A binder for this phage tail assembly protein from Negativicutes faced a problem of mixed chemistry. The site's helices and loops put leucines, methionines and a phenylalanine beside amides and charged groups. Covering the greasy side chains is generally favorable, but stripping water from their polar neighbors carries a cost.

Target sequence: MKEKENELVNAEIVDQENILHLTTPLPNGQTEIYFDFAKLNGYALLACMSQAKKKDKLMTVPALSMEYQAMVAAAAAKMKYDDILNLSGPDFMAACLKAQNFLLPKEP

The starting design was an 80-residue minibinder: SKKEKLFKEFEKVFDKYFERNLKIVENQPDFEKIAIQLFKSFKQMVMKFFRKVVPPEMLEEYFKSAEKALKKYIEKKKKQ

Predicted complex (target, then binder):
Amino acid sequence: MKEKENELVNAEIVDQENILHLTTPLPNGQTEIYFDFAKLNGYALLACMSQAKKKDKLMTVPALSMEYQAMVAAAAAKMKYDDILNLSGPDFMAACLKAQNFLLPKEP
Amino acid sequence: SKKEKLFKEFEKVFDKYFERNLKIVENQPDFEKIAIQLFKSFKQMVMKFFRKVVPPEMLEEYFKSAEKALKKYIEKKKKQ
Repeated sequence: MKEKENELVNAEIVDQENILHLTTPLPNGQTEIYFDFAKLNGYALLACMSQAKKKDKLMTVPALSMEYQAMVAAAAAKMKYDDILNLSGPDFMAACLKAQNFLLPKEP
Repeated sequence: SKKEKLFKEFEKVFDKYFERNLKIVENQPDFEKIAIQLFKSFKQMVMKFFRKVVPPEMLEEYFKSAEKALKKYIEKKKKQ
């Protein structure tokens, strides 16, 4: 095992790809989740925001709120919010990071 | 134990997640206030959702250490 496996440990959790490779398969055996962020319109994002504010009263920067990220991830995956929350801890955090990357403006 | 191994994976993800958030806001004029609020929101979210997965005392220990590291980082940024 060589330097390339160490590169995998230095993984870009926040890469821009829309696919999350699960460390723990879903109950149906599925090992990947696809996030179709591009199909979320402003109404979908505002709906997620409204619900996230009910759960995260300390929200200051919405794109950095894990609660908002989880709701956006669920919407993009066409999954229930609870299904995202029931992912393994590492998979849940990875899903939030993919939503965060989508929600943040591109660097000038 | 299996729980300790799982928790070390959570710690890696928690650290990477929060460090990224800090980096995104590190150049904001009110960075200290934003960083503290982000930490509190992050802690509340993690404590709420991960109690079912890890022992609460492990989470408390992690966040005590993370808060200490955050305070050091804020002080470092003030001197720059």

All structures and binding outcomes here were computed, not measured. Each step was made on the template, meaning the best design so far, and compared with it.

## Step 1: F10Q

Phe10 sat in the binder's first helix, with unknown contacts because the starting design could not be placed reliably on the target. F10Q appeared highly beneficial to predicted binding, and the variant became the template. Gln10 only grazed the target's Met93, too little to explain the gain. A neutral polar group may simply have suited this spot better than an aromatic ring.

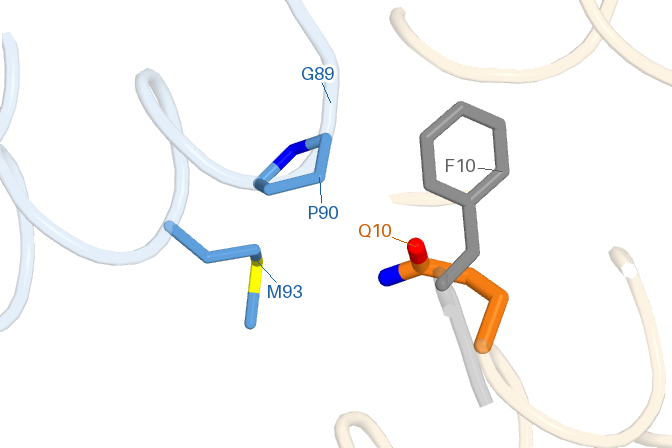
F10Q with target Gly89, Pro90 and Met93, showing the old side chain in gray, the new one in orange and target residues in blue. Throughout, dashed lines are the polar contacts of just the one model drawn; the discussion ignores those that don't recur across predictions.

## Step 2: K40W

Lys40, in the binder's second helix, rested against the target's Leu58. The K40W variant's predicted affinity decreased. Trp40 still lay on Leu58, while the binder's Lys48 lost a hydrogen bond to target Tyr81. The bulky indole perhaps nudged the helix without finding a new partner.

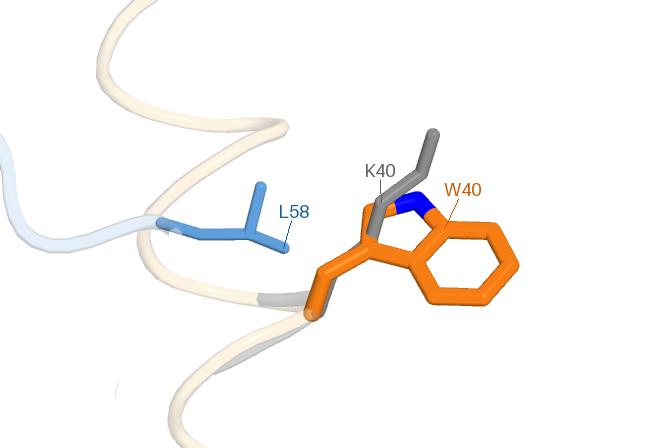
K40W with target Leu58, the old binder overlaid on the new pose.

## Step 3: N21V

Asn21, in the first helix, touched the target's Leu64 and hydrogen-bonded to its Gln100. When the binder was altered by N21V, its modelled grip loosened. No dependable pose emerged, but valine's side chain cannot hydrogen-bond, so losing the amide was a plausible cause.

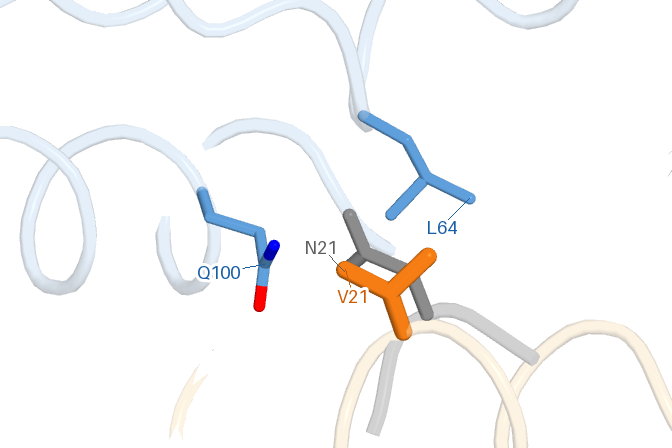
N21V with target Leu64 and Gln100.

## Step 4: K48F

The second helix's Lys48 formed a salt bridge with target Glu67 and a hydrogen bond to target Tyr81, while lying near the like charge of target Lys55. Within the binder, the K48F change sharply decreased predicted affinity and left the pose uncertain. The lysine's polar partnerships probably outweighed any repulsion, and a phenyl ring could replace neither.

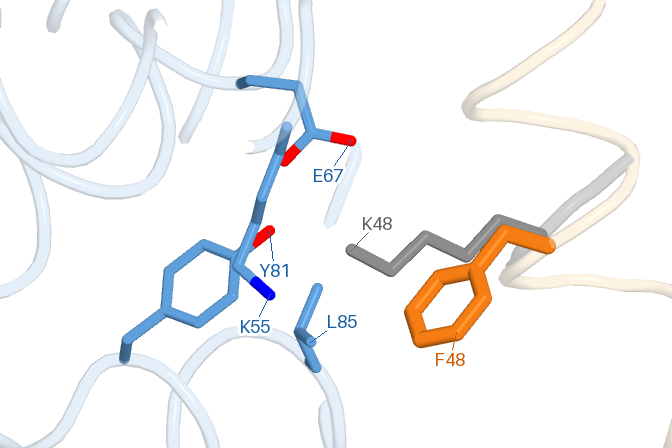
K48F with target Lys55, Glu67, Tyr81 and Leu85.

## Step 5: K48V and F49L

This step changed Lys48, the partner of target Glu67 and Tyr81, along with its neighbor Phe49, which covered the target's Leu85, Gly89 and Phe92. The computed outcome for engagement of the target was a loss. Val48 made no lasting contact and Leu49 kept only Phe92, although binder Phe14 picked up target Met93. The missing salt bridge was a reasonable suspect, but the two effects could not be separated.

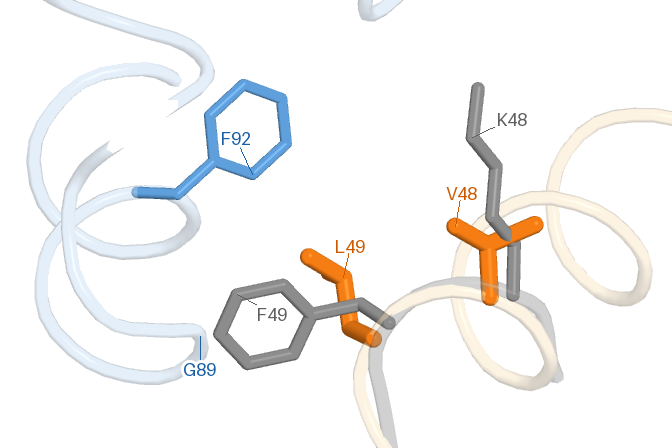
K48V and F49L with target Gly89 and Phe92, the old binder overlaid on the new pose.

## Step 6: Q10I

The binder's Gln10, which just brushed target Met93, became isoleucine. The prediction was that with Q10I the binder would bind worse. Ile10 found no consistent partner. Binder Phe14 and Ile24 gained target Met93 and Leu104, respectively, but binder Lys48 lost its bond to target Tyr81 and binder Phe49 left target Gly89. As with phenylalanine, a hydrophobic residue seemed a poor match here.

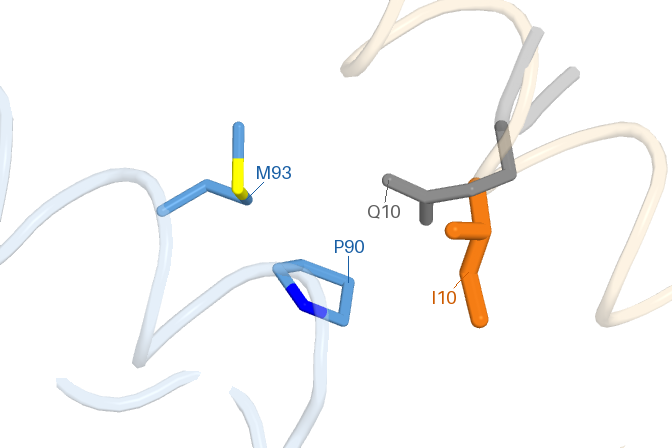
Q10I with target Pro90 and Met93.

## Step 7: L38F

Leu38, in the second helix, leaned on Leu64 in a target loop. L38F appeared strongly detrimental to predicted binding. The variant could not be placed with confidence, so any reason is tentative: a larger, rigid ring may not have fitted where two leucines had met.

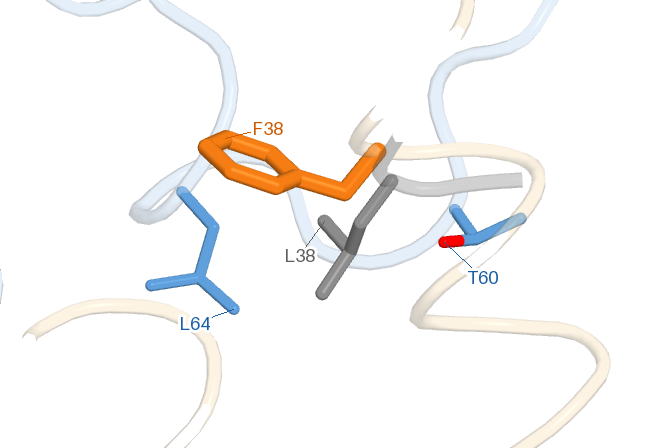
L38F with target Thr60 and Leu64.

## Step 8: I24L

The binder's Ile24 reached the same target Leu64 from the first helix. The I24L variant's predicted affinity decreased steeply, and no reliable pose remained. Because these residues are isomers, shape was the likely issue. Moving the branch one carbon outward may have spoiled the fit.

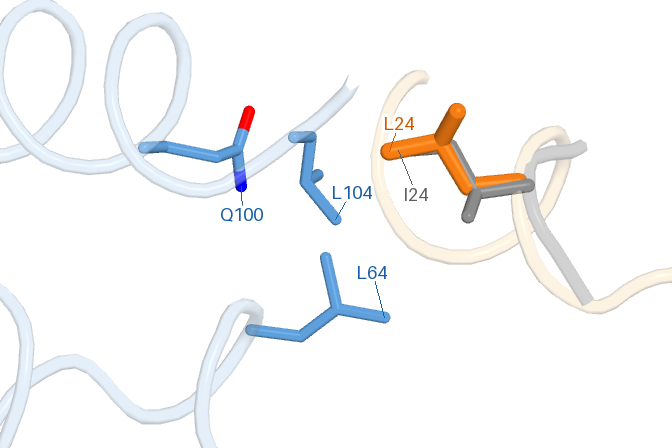
I24L with target Leu64, Gln100 and Leu104.

## Step 9: N21F and M45S

Binder Asn21 contacted target Leu64 and Gln100, while Met45, in the second helix, lay against target Met66, Glu67 and Phe92. The binder was altered by N21F and M45S together, and its modelled grip loosened greatly. There was no trustworthy pose to inspect. Losing the Asn21 amide echoed step 3, but this pair alone could not show which edit was responsible.

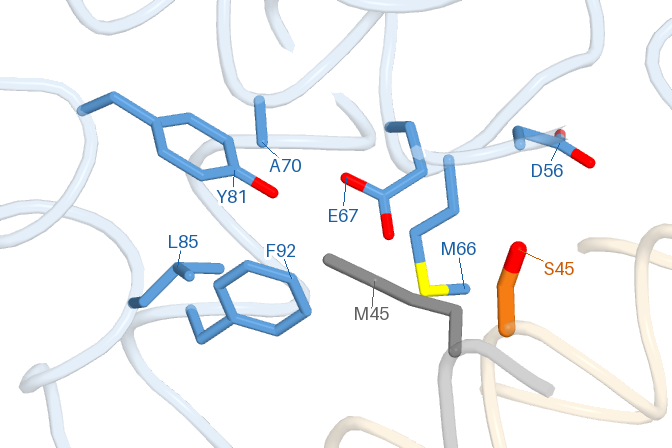
M45S with target Asp56, Met66, Glu67, Ala70, Tyr81, Leu85 and Phe92.

## Step 10: Q10R

Arginine was tried in place of the binder's Gln10, with its light touch on target Met93. The Q10R change greatly decreased predicted affinity and left the binding geometry unresolved. Polarity alone was evidently not enough, and arginine's length or positive charge may have been unwelcome.

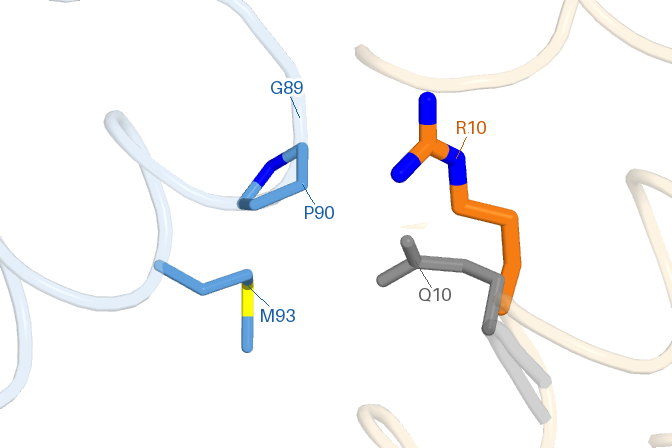
Q10R with target Gly89, Pro90 and Met93.

## Step 11: F50V

Phe50, in the second helix, lay over the target's Gly89. The predicted outcome of F50V for target engagement was a loss. Val50 had no persistent contact, binder Lys48 lost its bond to target Tyr81, and binder Phe49 came off target Leu85. Glycine leaves a helix's backbone exposed, and valine was probably too short to cover it as the ring had.

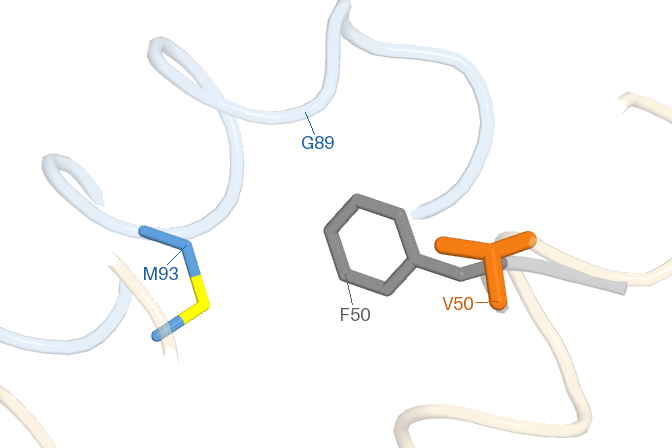
F50V with target Gly89 and Met93.

## Step 12: F49I

The binder's Phe49, spanning target Leu85, Gly89 and Phe92, was changed to isoleucine. With F49I the binder was expected to bind better, and the edit joined F10Q in the template. Ile49 kept Leu85 and Phe92 but gave up Gly89. The contacts did not explain the gain, though a smaller hydrophobic group may have let the helix settle more comfortably.

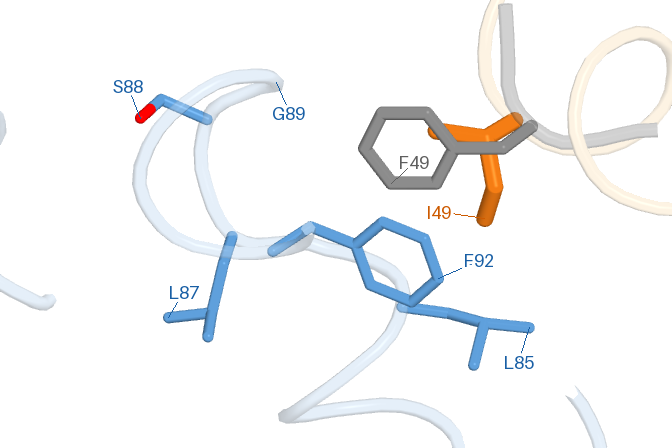
F49I with target Leu85, Leu87, Ser88, Gly89 and Phe92.

## Step 13: M45S

Binder Met45, in contact with target Met66, Glu67 and Phe92, was now changed on its own. M45S appeared beneficial to predicted binding and was carried forward. Ser45 still touched Met66 and made a hydrogen bond to Glu67. Binder Tyr17 gained a hydrogen bond to the target's Leu64 backbone and contact with its Gln69, and binder Ile24 reached target Leu104, while binder Lys40 left target Leu58.

A small hydroxyl group likely suited the carboxylate and allowed the first helix to seat better. This also pointed toward N21F as the trouble in step 9, although the template had changed in between.

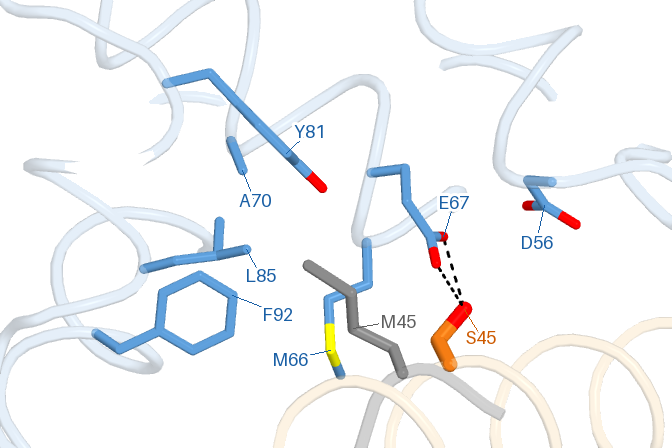
M45S with target Asp56, Met66, Glu67, Ala70, Tyr81, Leu85 and Phe92.

## Step 14: Y17F

Tyr17, in the first helix, nestled among target Met66, Gln69, Met93 and Leu97, hydrogen-bonding to Gln69 and the target's Leu64 backbone. The Y17F variant's computed affinity decreased sharply. Phe17 touched target Met66, Met93, Cys96 and Leu97, but both hydrogen bonds vanished and binder Ile49 lost contact with Met66. Since only a hydroxyl was removed, it had probably anchored the ring by satisfying polar groups in otherwise greasy surroundings.

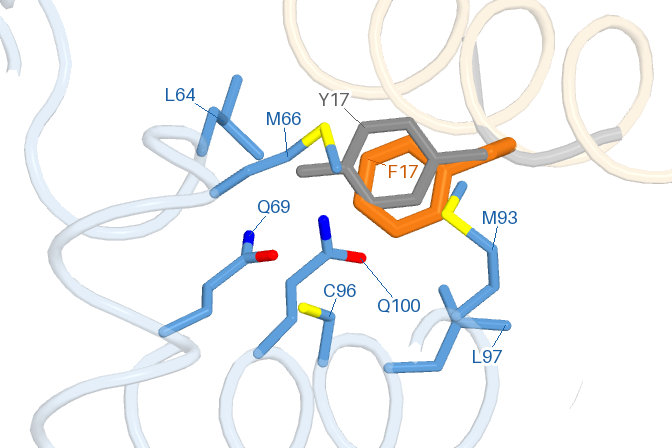
Y17F with target Leu64, Met66, Gln69, Met93, Cys96, Leu97 and Gln100.

## Step 15: I24N and K48Y

Binder Ile24 touched target Leu64 and Leu104, and binder Lys48 paired with target Glu67 while hydrogen-bonding to the target's Lys55 backbone. Once the binder was altered by I24N and K48Y, its predicted grip was far looser, with no well-defined pose. Placing an amide against two leucines or removing the salt bridge could each have done harm.

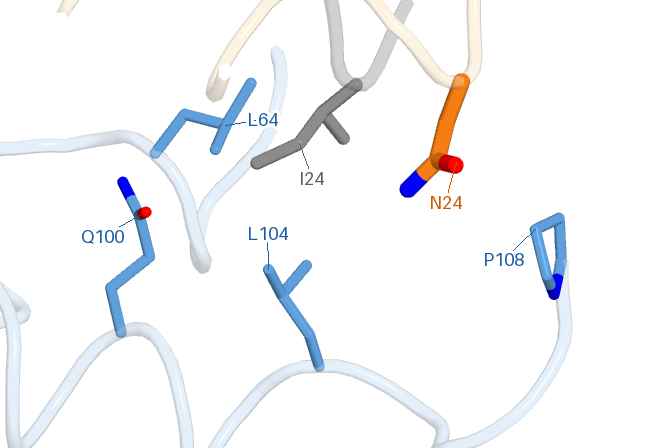
I24N with target Leu64, Gln100, Leu104 and Pro108, the variant overlaid on the earlier design's pose.

## Step 16: V13L and Q44K

Val13, in the first helix, touched target Met93, and Gln44, in the second, touched target Leu58. Together, the V13L and Q44K changes increased predicted affinity, and both entered the template. Leu13 rested on target Pro90, Lys44 had no regular partner, and binder Asn21 gained a hydrogen bond to the target's Leu64 backbone. Leucine's longer reach or greater helix propensity may have helped, but neither edit was tested alone.

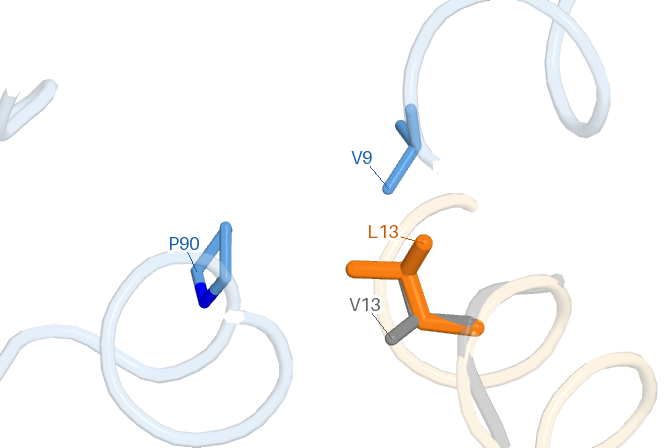
V13L with target Val9 and Pro90, the old binder overlaid on the new pose.

## Step 17: N21M

Binder Asn21 now sat against target Leu64 and hydrogen-bonded both to that residue's backbone and to target Gln100. The modelled outcome of N21M for target engagement was a large loss. Met21 still touched Leu64 but made neither bond. Binder Tyr17 also lost its bond to that backbone and its packing against target Gln69, though binder Lys44 reached target Leu58. In line with the valine and phenylalanine variants, the amide seemed to hold this polar network in register.

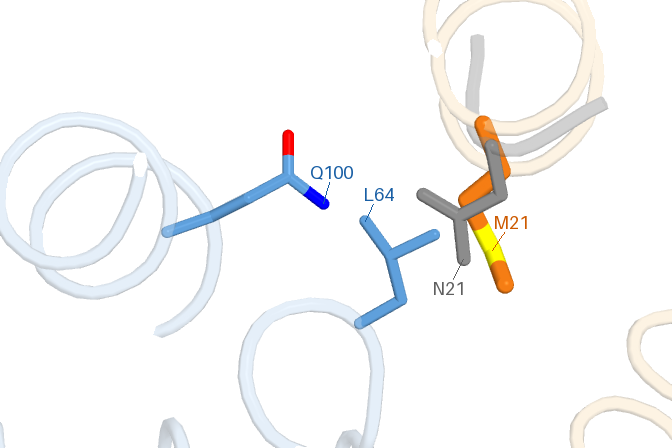
N21M with target Leu64 and Gln100.

## Step 18: K16Y

Lys16, in the binder's first helix, had no sustained contact with the target. With K16Y the binder was predicted to bind worse, so the template stood. Tyr16 hydrogen-bonded to target Asp56 and lay against both it and target Leu58, but the binder had adopted a different pose. The new contacts may have come at the expense of a better overall arrangement.

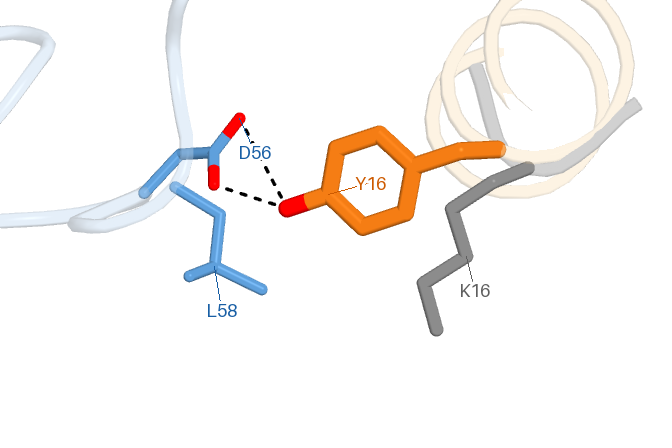
K16Y with target Asp56 and Leu58, the old binder overlaid on the new pose.

## The resulting design and what the target wanted

The best design carried F10Q, V13L, Q44K, M45S and F49I. It ranked far above the start in predicted binding, and its interface was modelled with confidence.

Final sequence: SKKEKLFKEQEKLFDKYFERNLKIVENQPDFEKIAIQLFKSFKKSVMKIFRKVVPPEMLEEYFKSAEKALKKYIEKKKKQ

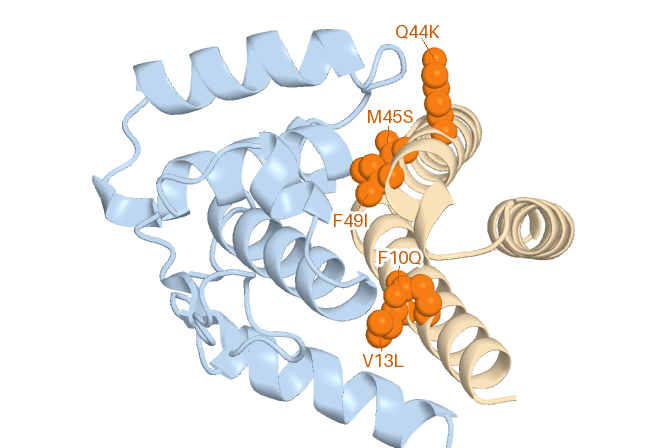
The whole final complex, with the target in pale blue, the binder in pale orange and side chains that differ from the start as orange spheres.

The predictions favored hydrophobic packing held in place by well-positioned polar groups. On the binder's first helix, that meant tyrosine at 17, with its ring against target Met66, Met93 and Leu97 and hydrogen bonds to the target's Gln69 and Leu64 backbone. It also meant asparagine at 21, bonding to the same backbone and target Gln100. Position 10 did best with neutral, polar glutamine, while Leu13 and Lys44 were supported only as a pair. Target Leu64 was best met by isoleucine at binder position 24 and leucine at 38.

Along the second helix, the predictions favored a small serine at 45 and a positive lysine at 48, both engaging target Glu67. Next came a compact isoleucine at 49 against target Met66 and Phe92, and an aromatic ring at 50 over target Gly89, Phe92 and Met93. The binder's Phe14, Arg20, Ser41, Phe42 and Val46 also lined the interface but were never varied.

The predictions argued against trading the polar groups at binder positions 17, 21 and 48 for hydrophobic ones, putting bulky aromatics at 16, 38 or 40, changing the branching at 24, shrinking 50 to valine, or placing a greasy residue or arginine at 10.